The target is a bacterial TerB family tellurite resistance protein, possibly just one domain of it.

Target sequence: MFLNKLSNNEKNAFLELAHYIARSDNDFSDKQKAIIQTYCLEMQINNIDFNQSSFEIKSVLENFKTENSQKIILLELMALVYSDNILHDKERDVLNQIIEIFNFNPALLNVYSEWTKSILAITAQGQALLEL

Starting nanobody, numbered sequentially along the chain: DVQLVESGGGLVQPGGSLRLSCAASGDTSRIVGTGWYRQAPGKQRELVATIYIFGSTDYADSVKGRFTISRDNAKNTVYLQMNSLRPEDTAVYYCNAQKAVGPYIIRDYWGQGTLVTVSS

Backbone model:
């Protein structure tokens, strides 16, 4: 929803981060793959061949230099991790690590989580109404 | 609102080649990926290959190096070149299009399928 506000460097870094978190529980679902494609469409960039062995979270997060960009990526990652309506423990650990590295209030996770659950539900309802 | 028509299936001997086509019509805006799945009798439908809107591709390990997916944007058509065919490639091949229909929502559209039989 907000990824078009990122710089080109930030867009590439976000895509690496999305792949990392989606694969953190070894269950990179079809829904998560689909959401990453919606990210690529919004950002107007190719998907990547993710290399887990070269990924370093602190280095990737250094690309997000403004508080606005940092909040955007945290919020957008919530849609990815809540794709099956369940926040898995390993995904929660990655999100908490991001919040800690950015030095955000830990309560932000709950606020963004509740907003994300609401937007996913309303969007799904809207799509269902078009199919009646 | 997206219709997919497959063609090019048939009977071929092991080691042979086929080229499948998938023509898309209707509202093809916001399609993010088009590709091929296959289903053999008694098995689950599985990904074969996908080509994404910006040109990246994804292949099943079982077909890497033998199958090539390509796209003709002017014709809204995706092709699957299948070389070095094996009996285990026998299946109904379904075209699939993934369309972004809202924030974080992909809708799948499916063709009717085309039968590929690899037999001597």
């Amino acid at each position: 929803m907000f990824l078009n506000k990122l710089s080109n460097n930030e867009k590439n870094a976000f895509l690496e981060l999305a792949h990392y978190i989606a694969r953190s529980d070894n269950d990179f679902s079809d829904k998560q793959k689909a959401i990453i494609q919606t990210y690529c469409l919004e950002m107007q960039i190719n998907n990547i061949d993710f290399n887990q062995s070269s990924f370093e979270i602190k280095s990737v997060l250094e690309n997000f230099k403004t508080e606005n960009s940092q909040k955007i990526i945290l919020l957008e990652l919530m849609a990815l991790v809540y794709s099956d309506n369940i926040l898995h423990d390993k995904e929660r650990d990655v999100l908490n690590q991001i919040i800690e590295i950015f030095n955000f209030n830990p309560a932000l996770l709950n606020v963004y989580s509740e907003w994300t659950k609401s937007i996913l539900a309303i969007t799904a309802q809207g799509q269902a109404l078009l199919e009646l | 609102d997206v219709q997919l028509v497959e063609s090019g299936g048939g009977l071929v001997q092991p080691g042979g080649s086929l080229r499948l086509s998938c023509a898309a019509s209707g509202d093809t805006s916001r399609i993010v990926g088009t590709g091929w799945y296959r289903q053999a009798p008694g098995k689950q439908r599985e990904l074969v290959a996908t080509i994404y809107i910006f040109g990246s591709t994804d292949y099943a390990d079982s077909v890497k190096g033998r199958f090539t997916i390509s796209r003709d944007n002017a014709k809204n058509t995706v092709y699957l070149q299948m070389n070095s065919l094996r009996p285990e490639d026998t299946a109904v091949y379904y075209c699939n299009a993934q369309k972004a229909v809202g924030p974080y929502i992909i809708r799948d559209y499916w063709g009717q399928g085309t039968l590929v039989t690899v037999s001597s």

Every structure and binding outcome here comes from prediction rather than experiment.

Does V32L/Y52M/F54Y disrupt the binder's association with the target? In the starting design, our reference, Val32 in CDR1 touches target Gln37 and Leu41. In CDR2, Tyr52 meets Gln37, while Phe54 lies against Gln44, Ile45 and Asn46 and hydrogen bonds to Asn46 through its backbone.

Result: Yes, predicted association is disrupted. No reliable binding arrangement emerges, so no single substitution can be blamed.

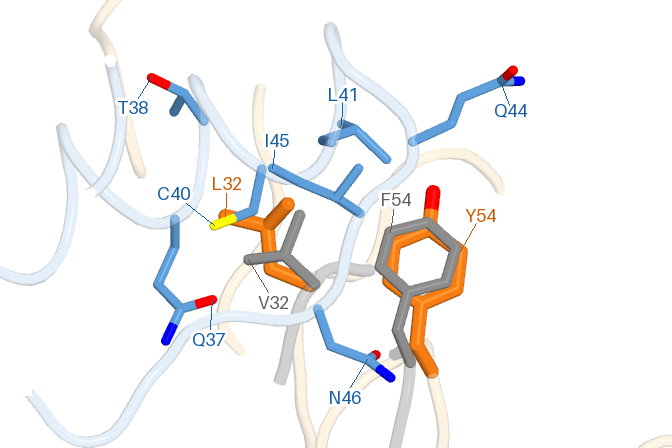
F54Y and V32L near target Gln37, Leu41 and Asn46, with old side chains gray, new ones orange and target residues blue. The close-ups each come from a single predicted structure, whose polar contacts are dashed; a bond that most other predictions lack is treated as absent in the text.

Weaker or stronger: the binder with Y52N alone, which removes the ring resting on target Gln37?

Result: Neither, by prediction. Asn52 and binder Ser56 hydrogen bond to target Asn46, and binder Gln98 to target Gln37. These polar contacts may offset the lost packing.

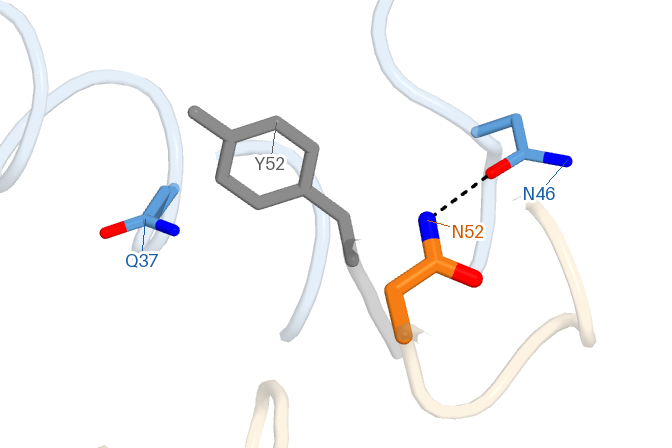
Y52N with target Gln37 and Asn46.

What happens to binding if we go with P103L? This CDR3 proline touches target Met1 and Thr123.

Result: Predicted binding barely changes. Leu103 keeps only Met1, and the binder's Tyr104 stops packing against that methionine. Neither lost contact seems essential.

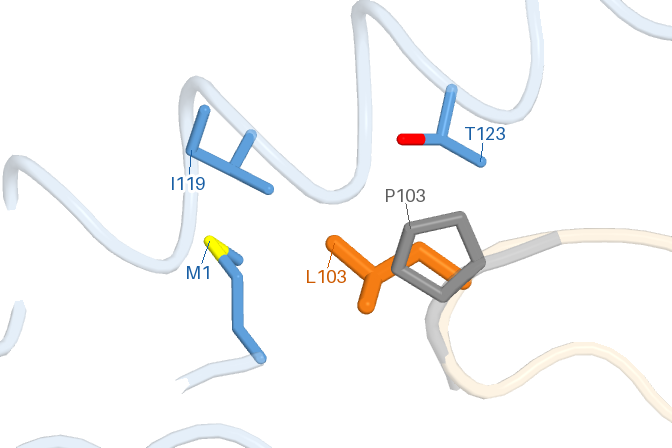
P103L with target Met1, Ile119 and Thr123.

Would F54H be preferred over the reference for engaging the target? It puts a smaller, more polar ring against target Gln44, Ile45 and Asn46.

Result: No, the reference is predicted to bind better. His54 retains only Asn46, without the backbone hydrogen bond, and binder Asp58 ends up near the like-charged target Asp30. Both changes could contribute.

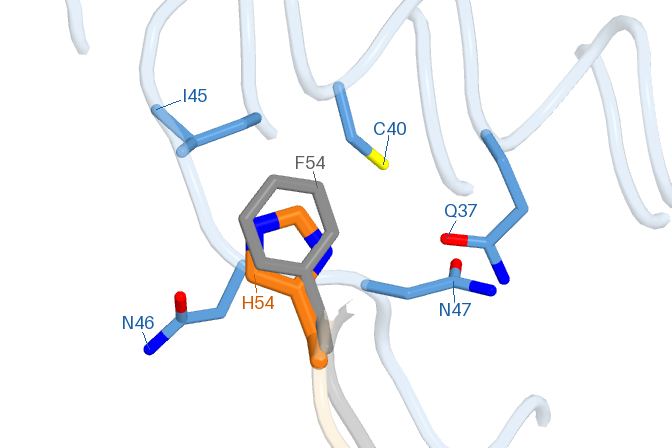
F54H near target Ile45 and Asn46, with the old binder overlaid on the new pose.

True or false: Y52L, an aliphatic replacement for the ring against target Gln37, would favor binding.

Result: False; it is predicted to disfavor binding. Leu52 still touches Gln37, and binder Arg30 gains target Leu41. Perhaps leucine fails to offer either tyrosine's flat face or asparagine's hydrogen bonding.

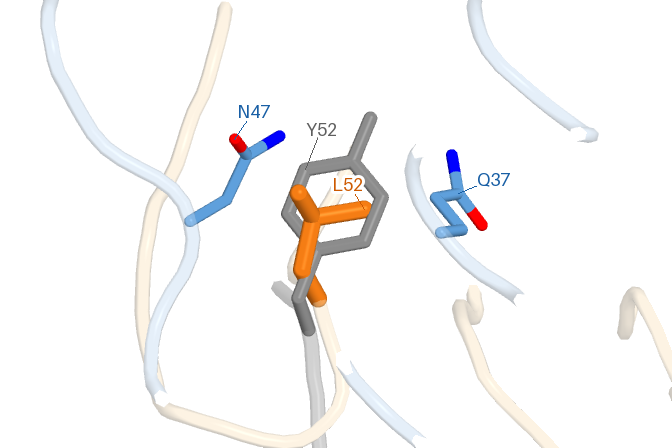
Y52L with target Gln37 and Asn47.

Does I53Y/F54W/P103I disrupt association? Ile53 in CDR2 only grazes target Leu41, Phe54 covers Gln44 through Asn46, and Pro103 meets Met1 and Thr123.

Result: Yes, modelled association weakens. Tyr53 contacts Leu41 and hydrogen bonds to the backbone of target Cys40, Trp54 shifts to Gln37, Asn46 and Asn47, and Ile103 keeps only Met1. Two enlarged neighbors may fit awkwardly, though their effects are not separated.

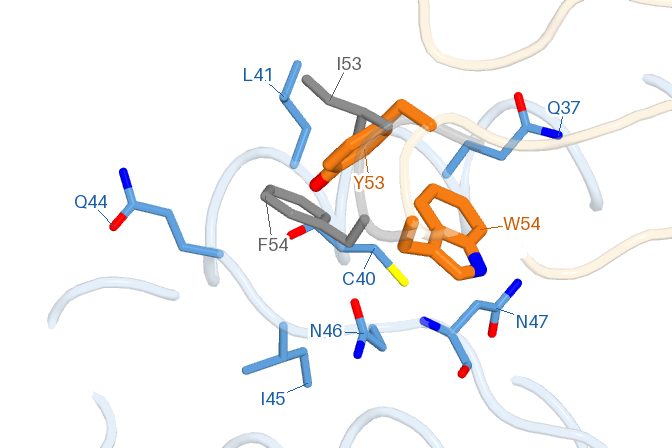
F54W and I53Y near target Gln37, Cys40, Leu41 and Asn46.

Weaker or stronger: the binder with D58E? Asp58, in CDR2, has no consistent contact with the target.

Result: Stronger, by prediction, and this design becomes the reference. Glu58 keeps the charge and reaches farther, but it has no consistent partner either, so the contacts leave the gain unexplained.

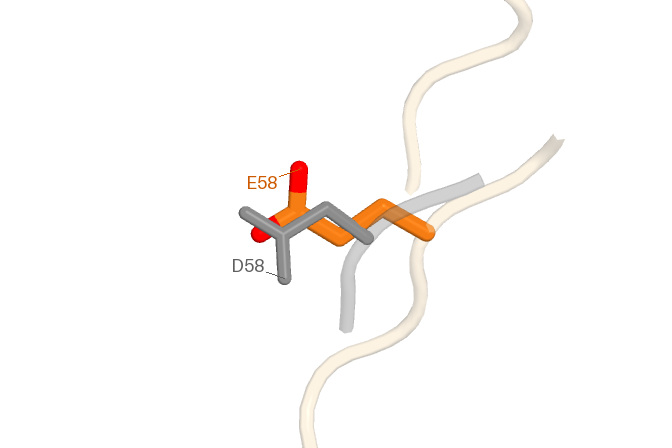
D58E, with no target residue close enough to draw.

What happens if we go with Y104F? Tyr104 in CDR3 nestles among target Met1, Ile35, Tyr39, Glu76, Ala79 and Leu120, and hydrogen bonds to Glu76.

Result: Predicted binding gets much weaker. Phe104 keeps all that packing except Ile35, but cannot make the hydrogen bond. Only a hydroxyl has gone, suggesting that Glu76 needs a polar partner in this largely hydrophobic pocket.

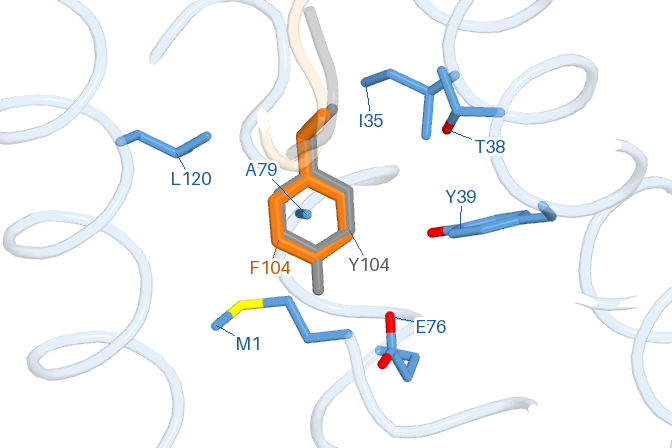
Y104F among target Met1, Tyr39, Glu76 and Ala79.

Would Y104G, which removes that pocket's tyrosine side chain entirely, be preferred over the reference?

Result: No, the reference is expected to bind far better. Gly104 only brushes target Ile35 and Ala79, and the binder shifts. New contacts, including a salt bridge from binder Glu58 to target Lys33, apparently cannot compensate for the vacated pocket.

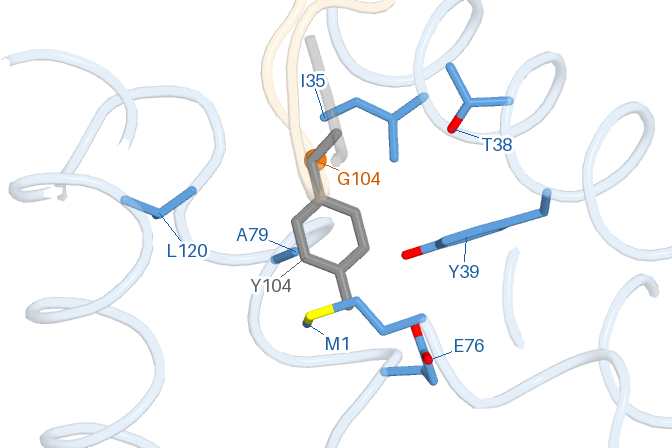
Y104G among target Ile35, Tyr39, Glu76 and Ala79.

True or false: F54R/V101D would favor binding. Phe54 sits against target Gln44 through Asn46, while Val101 in CDR3 touches Gln127 and hydrogen bonds to it through its backbone.

Result: False; predicted binding falls sharply. Arg54 moves to target Cys40 and Leu41 and hydrogen bonds to Ile45's backbone. Asp101 barely reaches the target, and binder Tyr104 loses Ile35 and Leu120. Charges may be poor replacements for these hydrophobic side chains, though either substitution could be responsible.

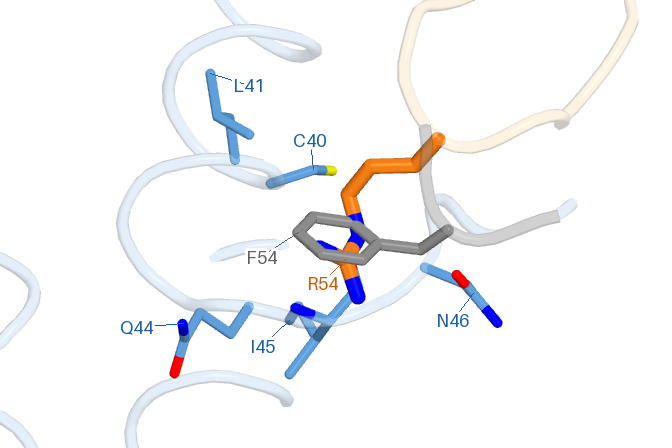
F54R near target Cys40, Leu41 and Ile45.

Does Y52W/Q98L disrupt association? Tyr52 rests on target Gln37, which Gln98 in CDR3 only skims.

Result: No, predicted association is promoted, and this design becomes the reference. Trp52 spans target Lys33, Ala34 and Gln37, Leu98 meets Ala34, and the binder's framework Tyr37 hydrogen bonds to target Asp30. Phe54 leaves Gln44 and Ile45. Broader hydrophobic coverage of the helix around Ala34 plausibly explains the pair's gain.

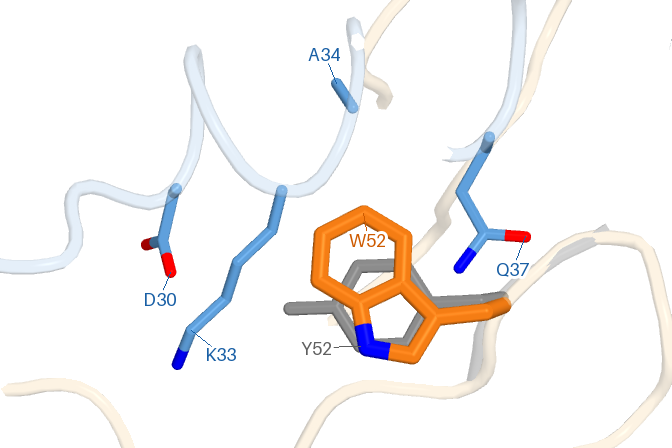
Y52W near target Lys33, Ala34 and Gln37, with the old binder overlaid on the new pose.

Weaker or stronger: the binder with I106V? Ile106 in CDR3 lies against target Lys31, Ala34 and Ile35.

Result: Weaker, by prediction. Val106 keeps only Ala34. One carbon shorter, it seems unable to span this part of the helix.

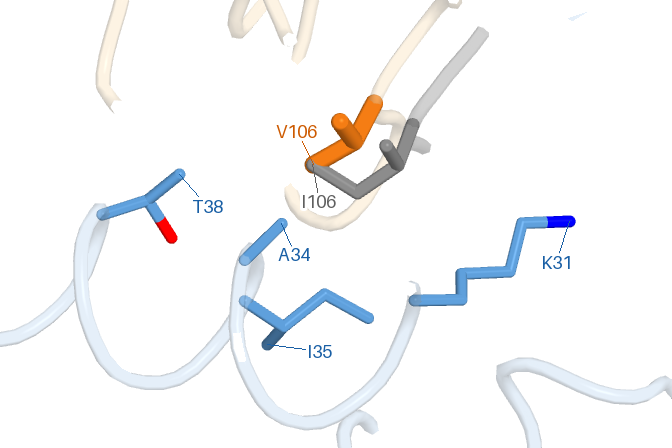
I106V with target Lys31, Ala34 and Ile35.

What happens if we go with W52Y/Y104D? Trp52 covers target Lys33, Ala34 and Gln37. Tyr104 now touches Met1, Tyr39, Glu76, Ala79, Trp115 and Ile119, still hydrogen bonding to Glu76.

Result: Computed binding gets far weaker. Tyr52 keeps only Gln37. Asp104 hydrogen bonds to target Tyr39 but puts negative charge beside Glu76. Repulsion and reduced packing probably both contribute.

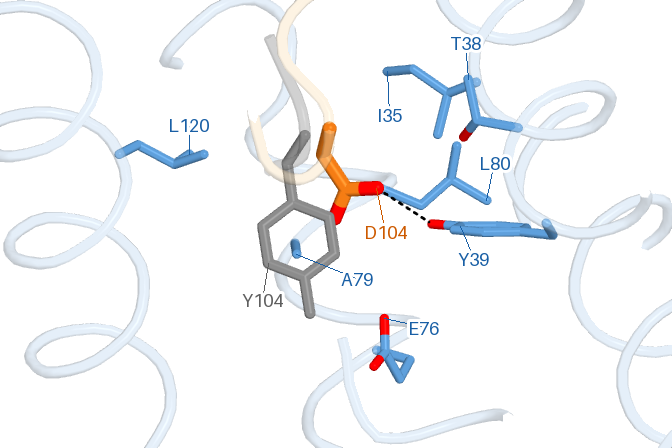
Y104D near target Ile35, Tyr39, Glu76 and Ala79.

Would W52F be preferred over the reference? It keeps an aromatic ring, but a smaller one, at target Lys33, Ala34 and Gln37.

Result: No, the reference is predicted to bind far better. The variant has no trustworthy placement on the target. Tryptophan's breadth or ring NH may matter, but there are no dependable contacts to confirm either.

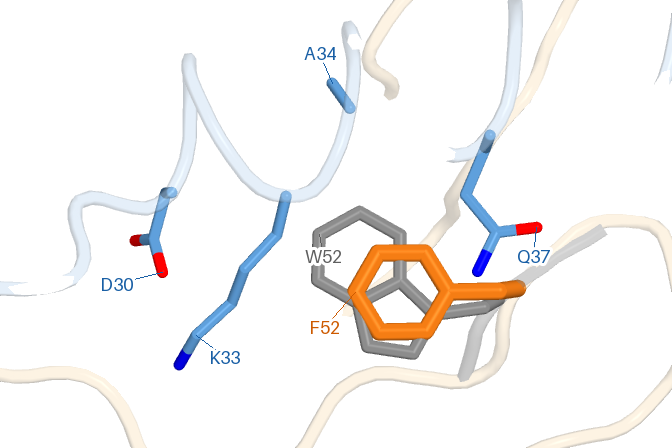
W52F with target Asp30, Lys33, Ala34 and Gln37.

True or false: R30Y/G102D/Y104Q would favor binding. Arg30 in CDR1 grazes target Thr38, Gly102 in CDR3 grazes Thr123, and Tyr104 fills the pocket at Glu76.

Result: False; it is predicted to strongly disfavor binding, and the model settles on no convincing complex. Earlier designs make the loss of Tyr104 a suspect, without clearing the other substitutions.

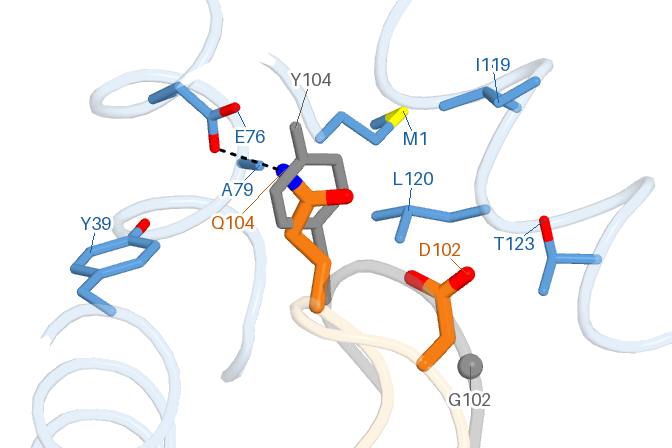
Y104Q and G102D near target Tyr39, Glu76 and Thr123.

Does I106L/D108S disrupt association? Ile106 touches target Lys31, Ala34 and Ile35, while nearby binder Asp108 barely reaches Lys31.

Result: Yes, severely, in the prediction. Leu106 keeps only Ala34, Ser108 has no lasting contact, and binder Tyr37 loses its hydrogen bond to target Asp30. Leucine's different branching may fit poorly, and removing a negative charge near Lys31 could add to the cost.

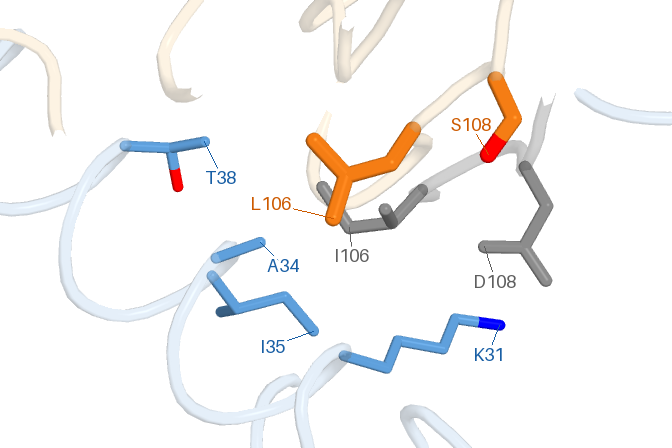
I106L and D108S near target Lys31, Ala34 and Ile35.

Weaker or stronger: the binder with F54L/S56E/V101I? Phe54 now touches target Cys40 and Leu41, Ser56 in CDR2 has no stable partner, and Val101 contacts Gln127, partly through a backbone hydrogen bond.

Result: Stronger, by prediction, making this the reference. Leu54 packs against target Gln37 and Cys40, and its backbone hydrogen bonds to Gln37. Glu56 hydrogen bonds to target Gln37 and Asn47. Ile101 still touches Gln127, without the hydrogen bond. The new CDR2 polar network is a plausible cause, though the three substitutions arrive together.

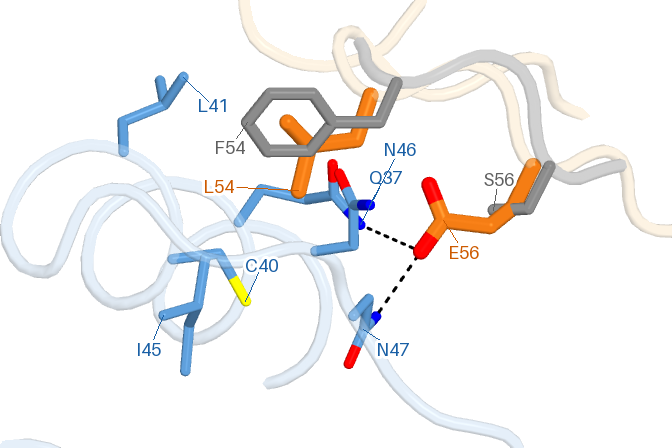
F54L and S56E near target Gln37, Cys40 and Asn47.

What happens if we go with L54F/D108I? Leu54 engages target Gln37 and Cys40, and Asp108 skims Lys31.

Result: Predicted binding gets weaker. Phe54 returns to Cys40 and Leu41, Ile108 packs against Lys31, and both Gln37 hydrogen bonds, from binder positions 54 and 56, disappear. The ring may unsettle that network, although losing Asp108's charge could also matter.

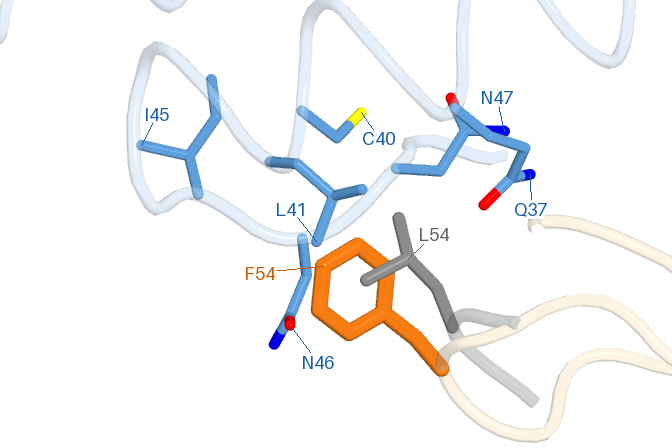
L54F near target Gln37, Cys40 and Leu41.

The best design overall carries Y52W/F54L/S56E/D58E/Q98L/V101I. It is predicted to bind far better than the starting nanobody, with a confidently modelled interface.

Final sequence: DVQLVESGGGLVQPGGSLRLSCAASGDTSRIVGTGWYRQAPGKQRELVATIWILGETEYADSVKGRFTISRDNAKNTVYLQMNSLRPEDTAVYYCNALKAIGPYIIRDYWGQGTLVTVSS

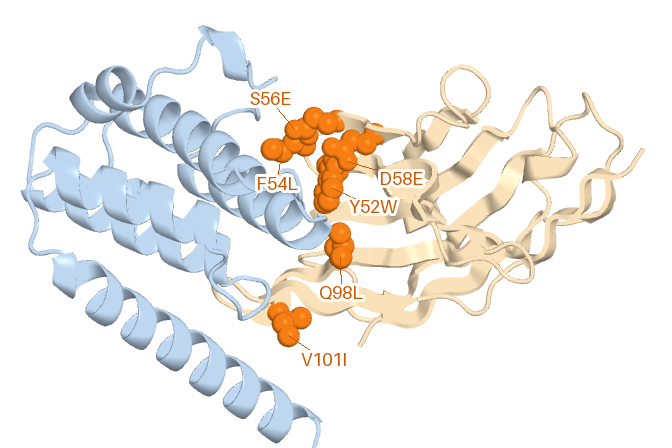
The final complex, with the target pale blue, the binder pale orange and side chains that differ from the start as orange spheres.

What does this target want? The predictions favor tyrosine at binder position 104, offering a ring to the hydrophobic pocket and a hydroxyl to target Glu76 and the Met1 backbone. Along the target helix from Lys31 to Gln37, they favor a broad tryptophan at 52 and isoleucine at 106, accompanied by leucine at 98. Leucine at 54 and glutamate at 56, introduced together with isoleucine at 101, supply hydrogen bonds around target Gln37 and Asn47.

Glutamate is favored over aspartate at 58. In the final model it forms a salt bridge with target Lys33, though it also lies near the like-charged Asp30. Binder Arg107 pairs with target Glu131, a contact no substitution tests, and position 103 tolerates leucine as well as proline.

The predictions argue against replacing Tyr104, even with phenylalanine, against leucine or phenylalanine at 52, and against shortening Ile106. Histidine at 54 also fares poorly, as do the combinations placing arginine, tyrosine or tryptophan there.